Client: My target is a putative SPINDLY-like UDP-N-acetylglucosamine--peptide N-acetylglucosaminyltransferase, possibly just one domain of it: MIYLEQSYQKALQLDPTYKAAAECLAIVLTDIGTNIKLAGNTQEGIQKYFEALKIDPHYAPAYYNLGVVYSEMMQYDMALTFYEKAASERPMYAEAYCNMGVIYKNRGDLEAAITCYERYTIYLELALLLTSQVLHEVFCFD

The starting nanobody, numbered sequentially rather than by an antibody scheme, is: DVQLVESGGGLVQPGGSLRLSCAASESISDDDIDAWYRQGPGEQRELVAVIISRDKIGYADSVKGRFTISRDNAKNMVYLLMSNLRPEDTAVYYCNRDVEEPWGQGTQVTVSS

Co-folded model of the target and the binder:
């Protein structure tokens, strides 16, 4: 991953408008950030997620991963902010709504939690419907 | 490189208010992530407030309802309005854009009776 990061960074230095390199760099930086976080270096992992968003401000998985990290740090309002941004950048981001629902439920805001879970189930069902083989198996046995 | 200079800190009584300012050397973009962090004695730097894009604002649980982050794009300024201050808000406050180094000198806020 360090080699891929360096290669995409050099491509962007040579041509800052190279969108494919920027998109790939954001993916690589986000994956590096998650590996760093899982190794126990939470603040360095967070920094990598922000580096990814500097490259691609619309990269929803980086916002989602920031939501996860701040939730793990028990910074729940901050986590909600990042999850909401992730959902705004990726339509039908079911995982973000699931995690927001958990936060609202644990706070006792059951109305907000139910709203989030309803969106989670709707988007999960839509994703399953778009997987025609899984849909055929379900309907054929029901 | 973007240079960010914090100001507006000081000594204040519990319950008081302060407005911190962050002067940026470059124009603010709607895609910038501007934030305020704080670091208390012996503590790690903590994200306090963030503006993501034009319309998403987040606060740490400990300051929500008391602190307000804002931007003035015409003046290249980021602000943190702090109200109902508590002794635990005592820290050096830093602004930062996109978590880029170098960090500024910060501005000290001291809340004491």
């Amino acid at each position: 991953m360090i080699y891929l990061e360096q290669s995409y960074q050099k491509a962007l230095q040579l041509d800052p408008t190279y969108k494919a390199a920027a998109e790939c760099l954001a993916i690589v930086l986000t994956d590096i950030g998650t590996n760093i976080k899982l190794a126990g270096n939470t603040q360095e992992g967070i920094q990598k997620y922000f580096e990814a968003l500097k490259i691609d401000p619309h990269y929803a998985p980086a916002y989602y991963n920031l939501g996860v990290v701040y939730s793990e740090m028990m910074q729940y309002d901050m986590a909600l902010t990042f999850y909401e941004k992730a959902a705004s950048e990726r339509p039908m981001y079911a995982e973000a709504y699931c995690n927001m629902g958990v936060i609202y439920k644990n706070r006792g805001d059951l109305e907000a939690a139910i709203t989030c879970y309803e969106r989670y189930t709707i988007y999960l069902e839509l994703a399953l419907l778009l997987t025609s083989q899984v849909l055929h198996e379900v309907f054929c046995f029901d | 490189d973007v240079q960010l200079v914090e100001s507006g800190g000081g000594l204040v009584q519990p319950g008081g208010s302060l407005r911190l300012s962050c002067a940026a050397s470059e124009s603010i973009s709607d895609d910038d992530i501007d934030a305020w962090y704080r670091q208390g004695p012996g503590e790690q730097r903590e994200l306090v407030a963030v503006i993501i894009s034009r319309d998403k604002i987040g606060y740490a649980d400990s300051v929500k309802g008391r602190f307000t982050i804002s931007r003035d794009n015409a003046k290249n300024m980021v602000y943190l309005l702090m109200s109902n201050l508590r002794p635990e808000d005592t820290a050096v406050y830093y602004c930062n854009r996109d978590v880029e180094e170098p960090w500024g000198q910060g501005t000290q806020v001291t809340v004491s009776s």

What is the site like?

Consultant: It is mostly helical. The target offers hydrophobic side chains at Phe50, Leu53, Pro57, Tyr63, Tyr70, Met78 and Phe82, among charged ones such as Lys54, Asp77, Glu84 and Lys85. All structures and outcomes here are computed, not measured, and may be mistaken.

Client: Each step modifies the working design, the best so far. The binder's Ile33, in CDR1, rests against target Phe50 and Leu53. Is binding impaired by I33V?

Consultant: Yes, it's predicted to be impaired, and the variant has no reliable pose. Valine is one carbon shorter and may underfill that hydrophobic patch. Ile33 stays.

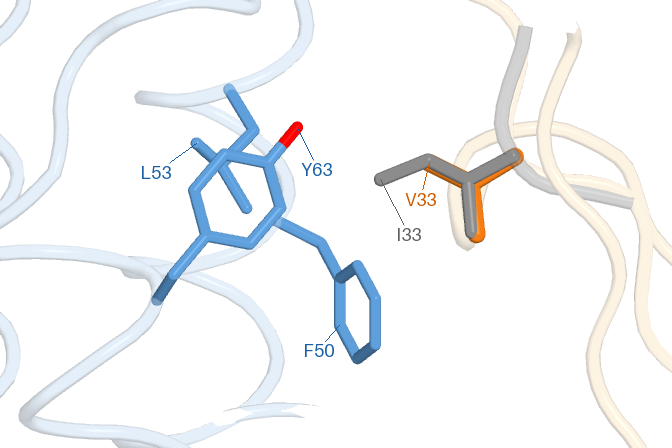
I33V laid onto the earlier pose by target Phe50, Leu53 and Tyr63, with the old side chain gray, the new orange and target residues blue. Each close-up shows one of several predicted models, with close polar atoms joined by dashes; the description keeps to bonds found in a majority of the models.

Client: The binder's Lys56, in CDR2, lies against target Glu84 and Lys85. I only have budget for improvements. Does K56Y qualify?

Consultant: It qualifies; predicted binding goes up greatly. Tyrosine keeps both contacts and hydrogen-bonds to target Ser88. Its ring probably covers those long side chains well, without putting a positive charge beside Lys85. K56Y enters the working design.

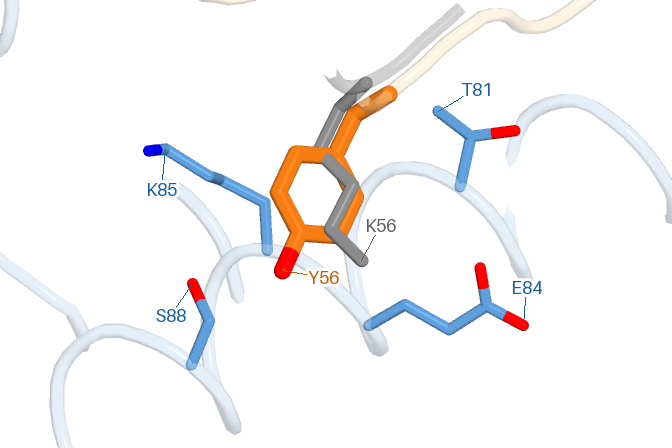
K56Y with target Glu84, Lys85 and Ser88.

Client: Our Val99, in CDR3, contacts target Phe50. How does V99G change affinity?

Consultant: It probably raises it. Glycine gives up that contact, and its backbone hydrogen-bonds to target Gln47. Shedding a branched side chain may let the loop settle more comfortably. V99G is carried forward.

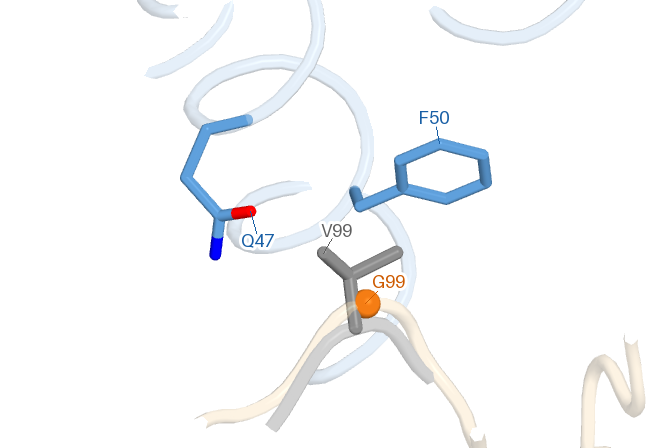
V99G with target Gln47 and Phe50.

Client: Our Arg54, in CDR2, has no lasting contact with the target. Would R54D be preferred over the working design?

Consultant: No; neither is predicted to bind better. Aspartate finds no steady partner either, which probably explains why reversing the charge matters so little. Arg54 stays.

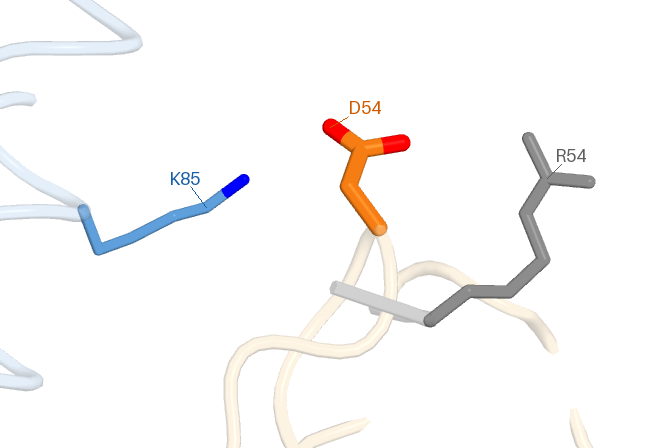
R54D with target Lys85.

Client: In CDR2, our Ile52 nestles against target Tyr63, Phe82 and Lys85, and our Ile57 backbone hydrogen-bonds to target Thr81. In CDR3, Glu100 touches and salt-bridges target Lys54. Tighter or looser after I52L+I57K+E100D?

Consultant: Neither, really, in the predictions. Leu52 keeps the same neighbors and Asp100 the salt bridge, while Lys57 only grazes Thr81. Our Tyr56 loses its bond to Ser88 and our Asp98 its bridge to Lys54, so those links look dispensable here. The working design stands.

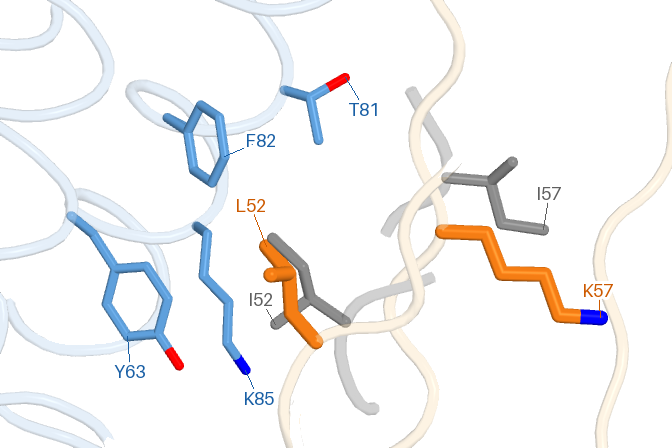
I52L and I57K with target Tyr63, Thr81, Phe82 and Lys85.

Client: That Asp98, in CDR3, lies against target Lys54 as well as pairing with its charge. Is binding impaired by D98A?

Consultant: No, it's predicted to be preserved. Ala98 touches target Phe50, our Ile33 shifts from Phe50 to Tyr63, and our Gly99 loses its bond to Gln47. New hydrophobic contact may offset the lost polar ones. With no gain, the swap is set aside.

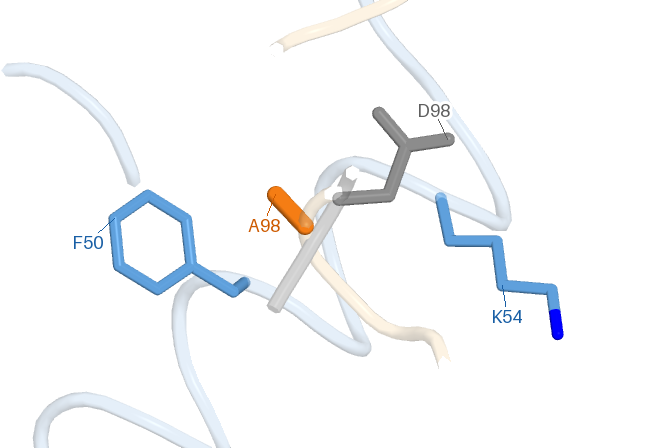
D98A with target Phe50 and Lys54.

Client: Our Tyr59, in CDR2, just brushes target Asp77 and Met78. Does Y59I earn a place in my budget?

Consultant: It doesn't; predicted binding drops sharply. Isoleucine brushes the same pair, but our framework Asp61 loses its contact and hydrogen bond with target Gln75. Tyrosine may hold this stretch of the binder in shape, though its own contacts don't explain so large a loss. It stays.

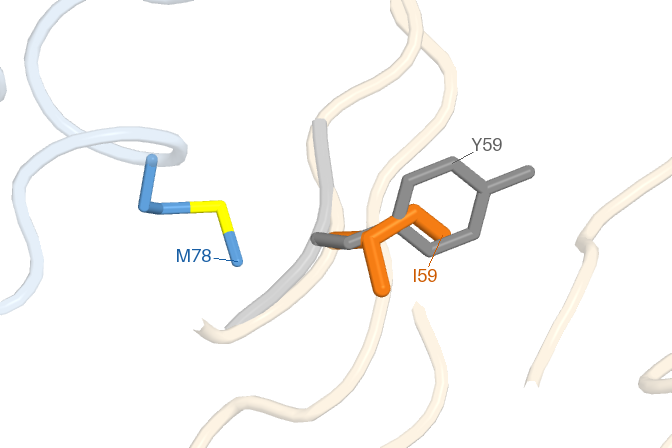
Y59I with target Met78.

Client: Back to our Glu100, which touches and salt-bridges target Lys54. What does E100D alone do to affinity?

Consultant: It probably leaves it unchanged. The shorter acid keeps both interactions, although our Asp98 loses its own bridge. One acidic partner may be enough for Lys54. The working design is unchanged.

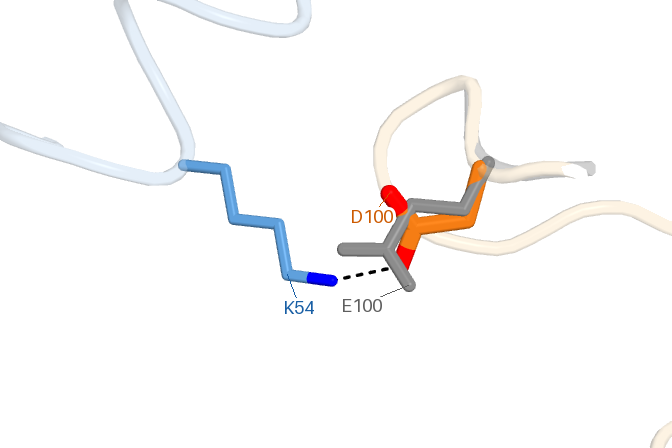
E100D with target Lys54.

Client: Our Gly58, in CDR2, makes only glancing contact with target Met78 and Thr81. Would the G58D variant be preferred?

Consultant: No, the working design is predicted to bind far better, and the variant's placement is uncertain. There may be no room for a side chain so near the target helix, particularly a charged one. Gly58 stays.

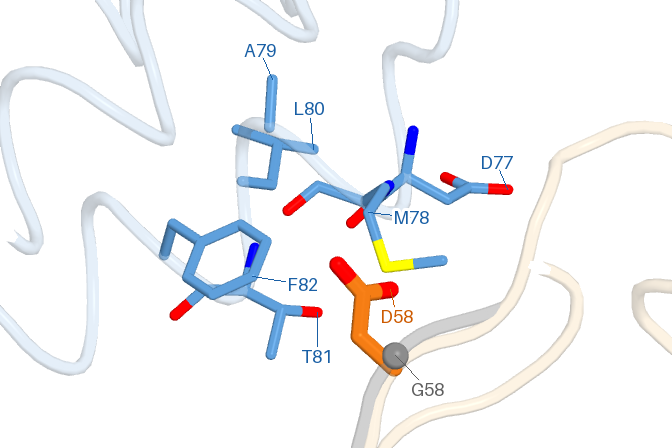
G58D laid onto the earlier pose beside target Asp77, Met78, Thr81 and Phe82.

Client: Our Ile52 sits against target Tyr63, Phe82 and Lys85. Tighter or looser after I52L alone?

Consultant: Neither, by prediction. Leucine reaches all three, so either branched hydrophobe seems to fit. Nearby polar links reshuffle: our Arg54 gains a salt bridge to target Glu89, for example, while the bonds to target Ser88 and Thr81 go. We keep Ile52.

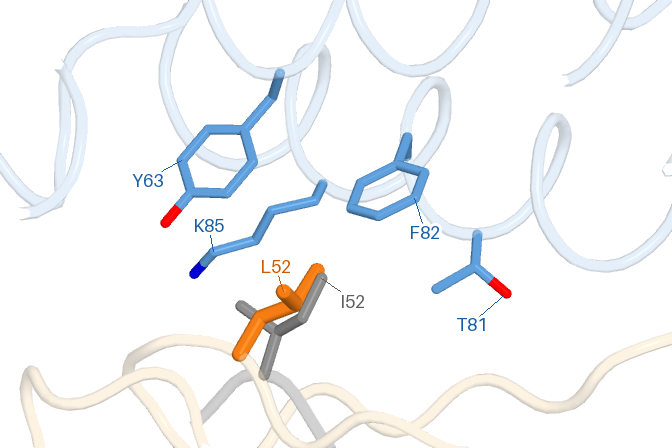
I52L with target Tyr63, Thr81, Phe82 and Lys85.

Client: Our Ile57 hydrogen-bonds to target Thr81 through its backbone. Does I57K alone impair binding?

Consultant: No, modelled binding is preserved. Lysine makes the same backbone bond, which probably explains why the side chain matters little. Ile57 remains.

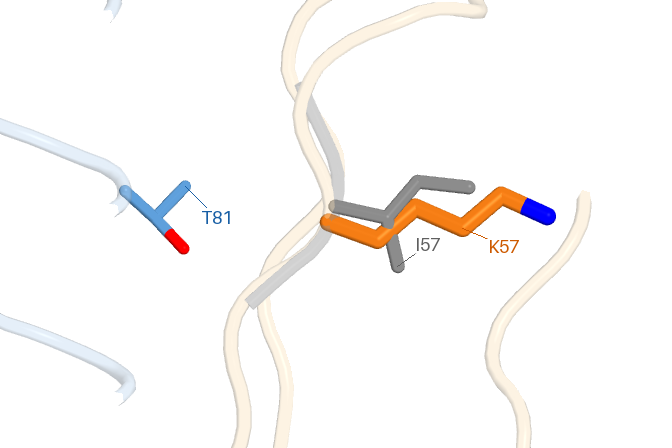
I57K with target Thr81.

Client: Our Asp31, in CDR1, touches target Pro57. Tyr56 covers target Glu84 and Lys85 and bonds to Ser88, and Tyr59 skims target Asp77 and Met78. Is D31L+Y56I+Y59L worth my budget?

Consultant: It isn't; predicted binding falls steeply. Leu31 and Leu59 keep the old contacts, but Ile56 holds only Lys85, and our hydrogen bonds to target Thr81 and Gln75 disappear. Losing either tyrosine could be responsible, but these swaps can't be separated. None is kept.

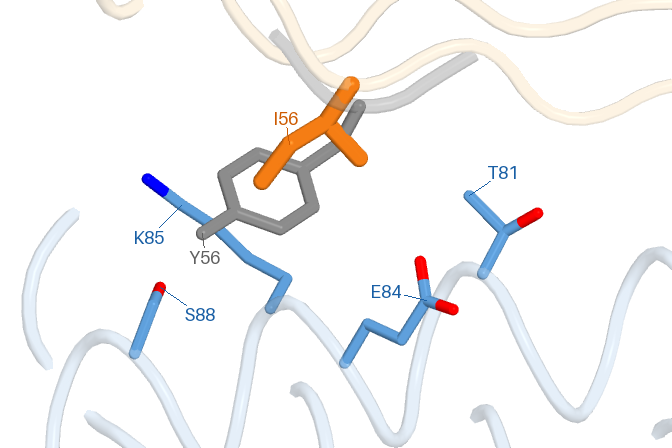
Y56I with target Thr81, Glu84, Lys85 and Ser88.

Client: Our Gly99 backbone bonds to target Gln47. How does G99A change affinity?

Consultant: It probably leaves it unchanged. Alanine trades that bond for contact with target Phe50. Since valine also touched Phe50, small size seems to matter more here than either interaction. Gly99 stays.

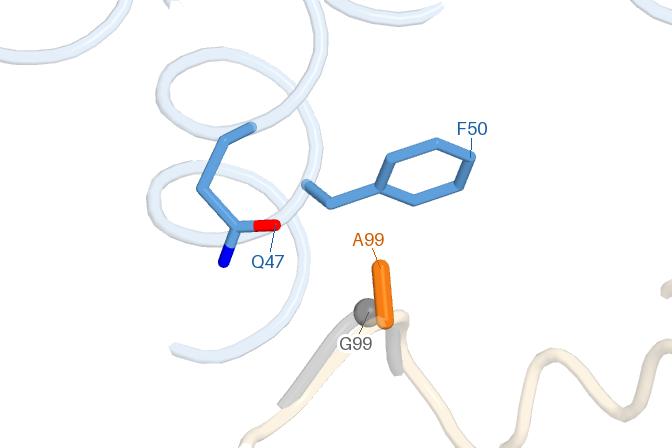
G99A with target Gln47 and Phe50.

Client: In CDR2, our Ser53 hydrogen-bonds to target Lys85, Tyr56 engages target Glu84, Lys85 and Ser88, and Gly58 grazes target Met78 and Thr81. Would S53N+Y56G+G58S be preferred?

Consultant: No, the working design is expected to bind much better, and the variant can't be placed with confidence. Removing the ring at 56 and crowding position 58 are both plausible causes, and Asn53 could contribute too. All three are dropped.

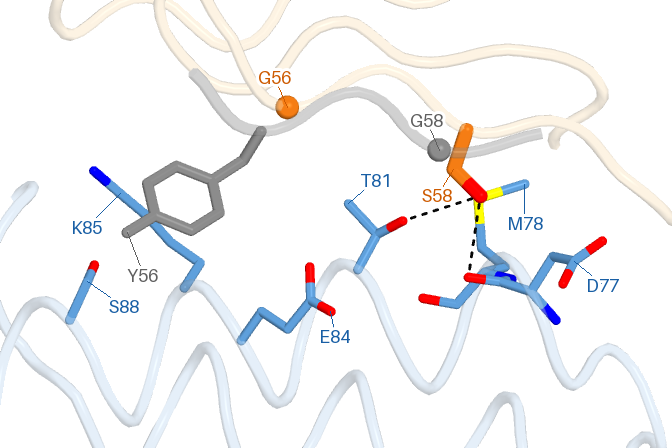
G58S and Y56G with target Met78, Thr81, Glu84, Lys85 and Ser88.

Client: Our Asp34, in CDR1, has no steady target contact, while Asp98 and Glu100 both touch and salt-bridge target Lys54. Tighter or looser after D34M+D98A+E100D?

Consultant: Tighter, the predictions say. Ala98 meets target Phe50, Asp100 keeps the bridge, and our Ile33 moves from Phe50 to Tyr63. Met34 makes no lasting contact. D98A and E100D were each neutral alone, so the gain may come from Met34 acting indirectly or from the combination; the contacts don't settle it. All three join the working design.

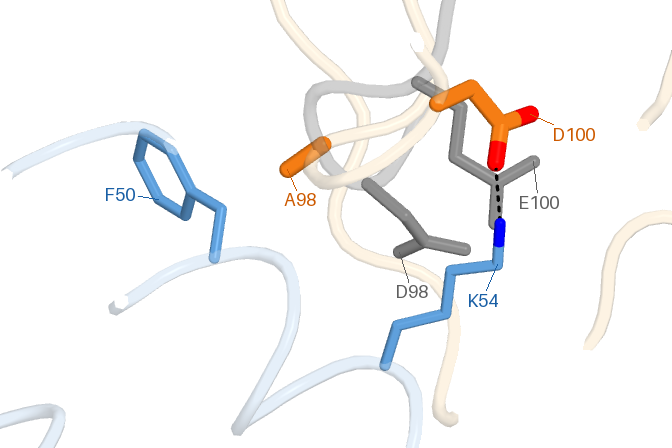
D98A and E100D with target Phe50 and Lys54.

Client: Our Asp31 still rests on target Pro57. Is binding impaired by D31G?

Consultant: No, it's predicted to hold. Glycine scarcely reaches Pro57, suggesting that this contact contributes little. Asp31 stays.

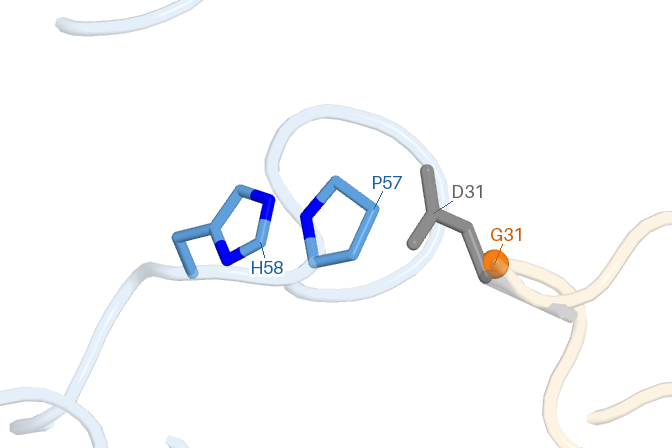
D31G with target Pro57 and His58.

Client: Our Ile52 contacts target Tyr63, Phe82 and Lys85. Tyr56 lies along target Glu84, Lys85 and Ser88, bonding to the last, and the Tyr59 backbone bonds to target Asp77. Does I52R+Y56F+Y59W qualify for my budget?

Consultant: It doesn't; predicted binding goes far down. Arg52 hydrogen-bonds to target Tyr63 and the Pro57 backbone, but brings positive charge near Lys85. Phe56 shifts onto target Tyr63, Thr81 and Phe82 while keeping Lys85, Trp59 loses the backbone bond, and our Val50 leaves target Met78. A charge in a hydrophobic spot may be the trouble, though no swap is isolated. None is adopted.

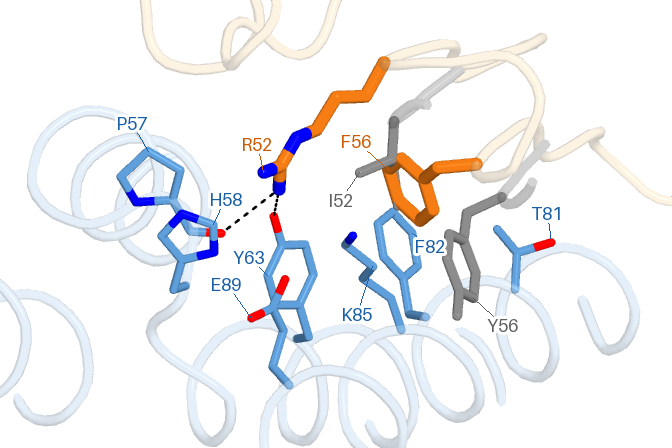
I52R and Y56F with target Pro57, Tyr63, Thr81, Phe82 and Lys85.

Client: And how does D31T change affinity, given our Asp31's contact with target Pro57?

Consultant: It probably leaves it unchanged. Threonine touches Pro57 too, and as with glycine, the position seems undemanding. Asp31 remains.

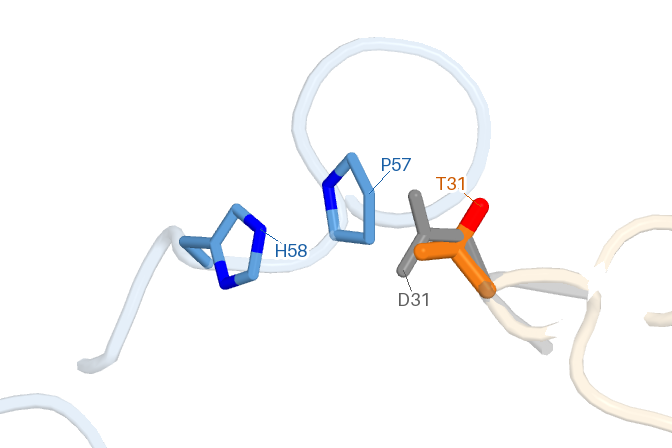
D31T with target Pro57 and His58.

Client: Which design comes out best overall?

Consultant: The one carrying D34M+K56Y+D98A+V99G+E100D, predicted to bind far better than the start, with a confidently modelled interface: DVQLVESGGGLVQPGGSLRLSCAASESISDDDIMAWYRQGPGEQRELVAVIISRDYIGYADSVKGRFTISRDNAKNMVYLLMSNLRPEDTAVYYCNRAGDEPWGQGTQVTVSS

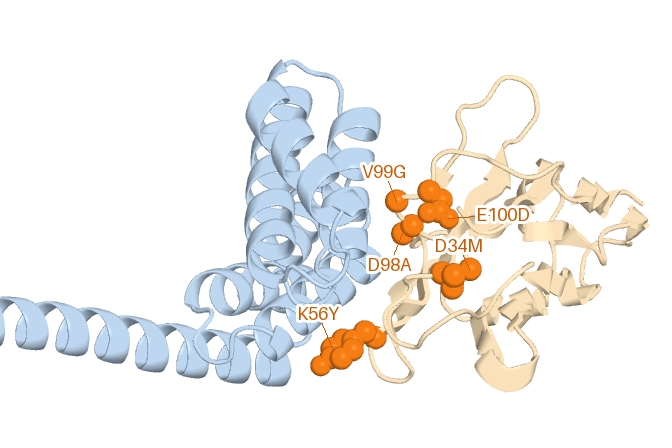
The final complex, with the target pale blue, the binder pale orange and side chains that differ from the start as orange spheres.

Client: So what does this target want from a binder?

Consultant: The predictions favor hydrophobic coverage bordered by polar links. On the binder, that means isoleucine at 33 against target Leu53 and Tyr63, and isoleucine or leucine at 52 against target Tyr63, Phe82 and Lys85. Tyrosine at 56, along target Glu84, Lys85 and Ser88, gives the largest predicted gain.

In CDR3, they favor glycine or alanine at 99 and accept either acid at 100 for target Lys54, with Ala98 beside target Phe50 and Met34 in CDR1 adopted as part of a set. Our Leu47 and Val50 cover target Met78, Asp61 bonds to the target backbone around Tyr76, and Lys64 pairs with target Asp77, though none of these four was varied. Binder positions 31, 54 and 57 tolerate the swaps tried.

The predictions argue against shortening Ile33, putting valine at 99, giving Gly58 a side chain or replacing Tyr59, however light the contacts of those last two look. Arginine at 52 and replacements for Tyr56 are also suspect, though that evidence comes mostly from combined swaps.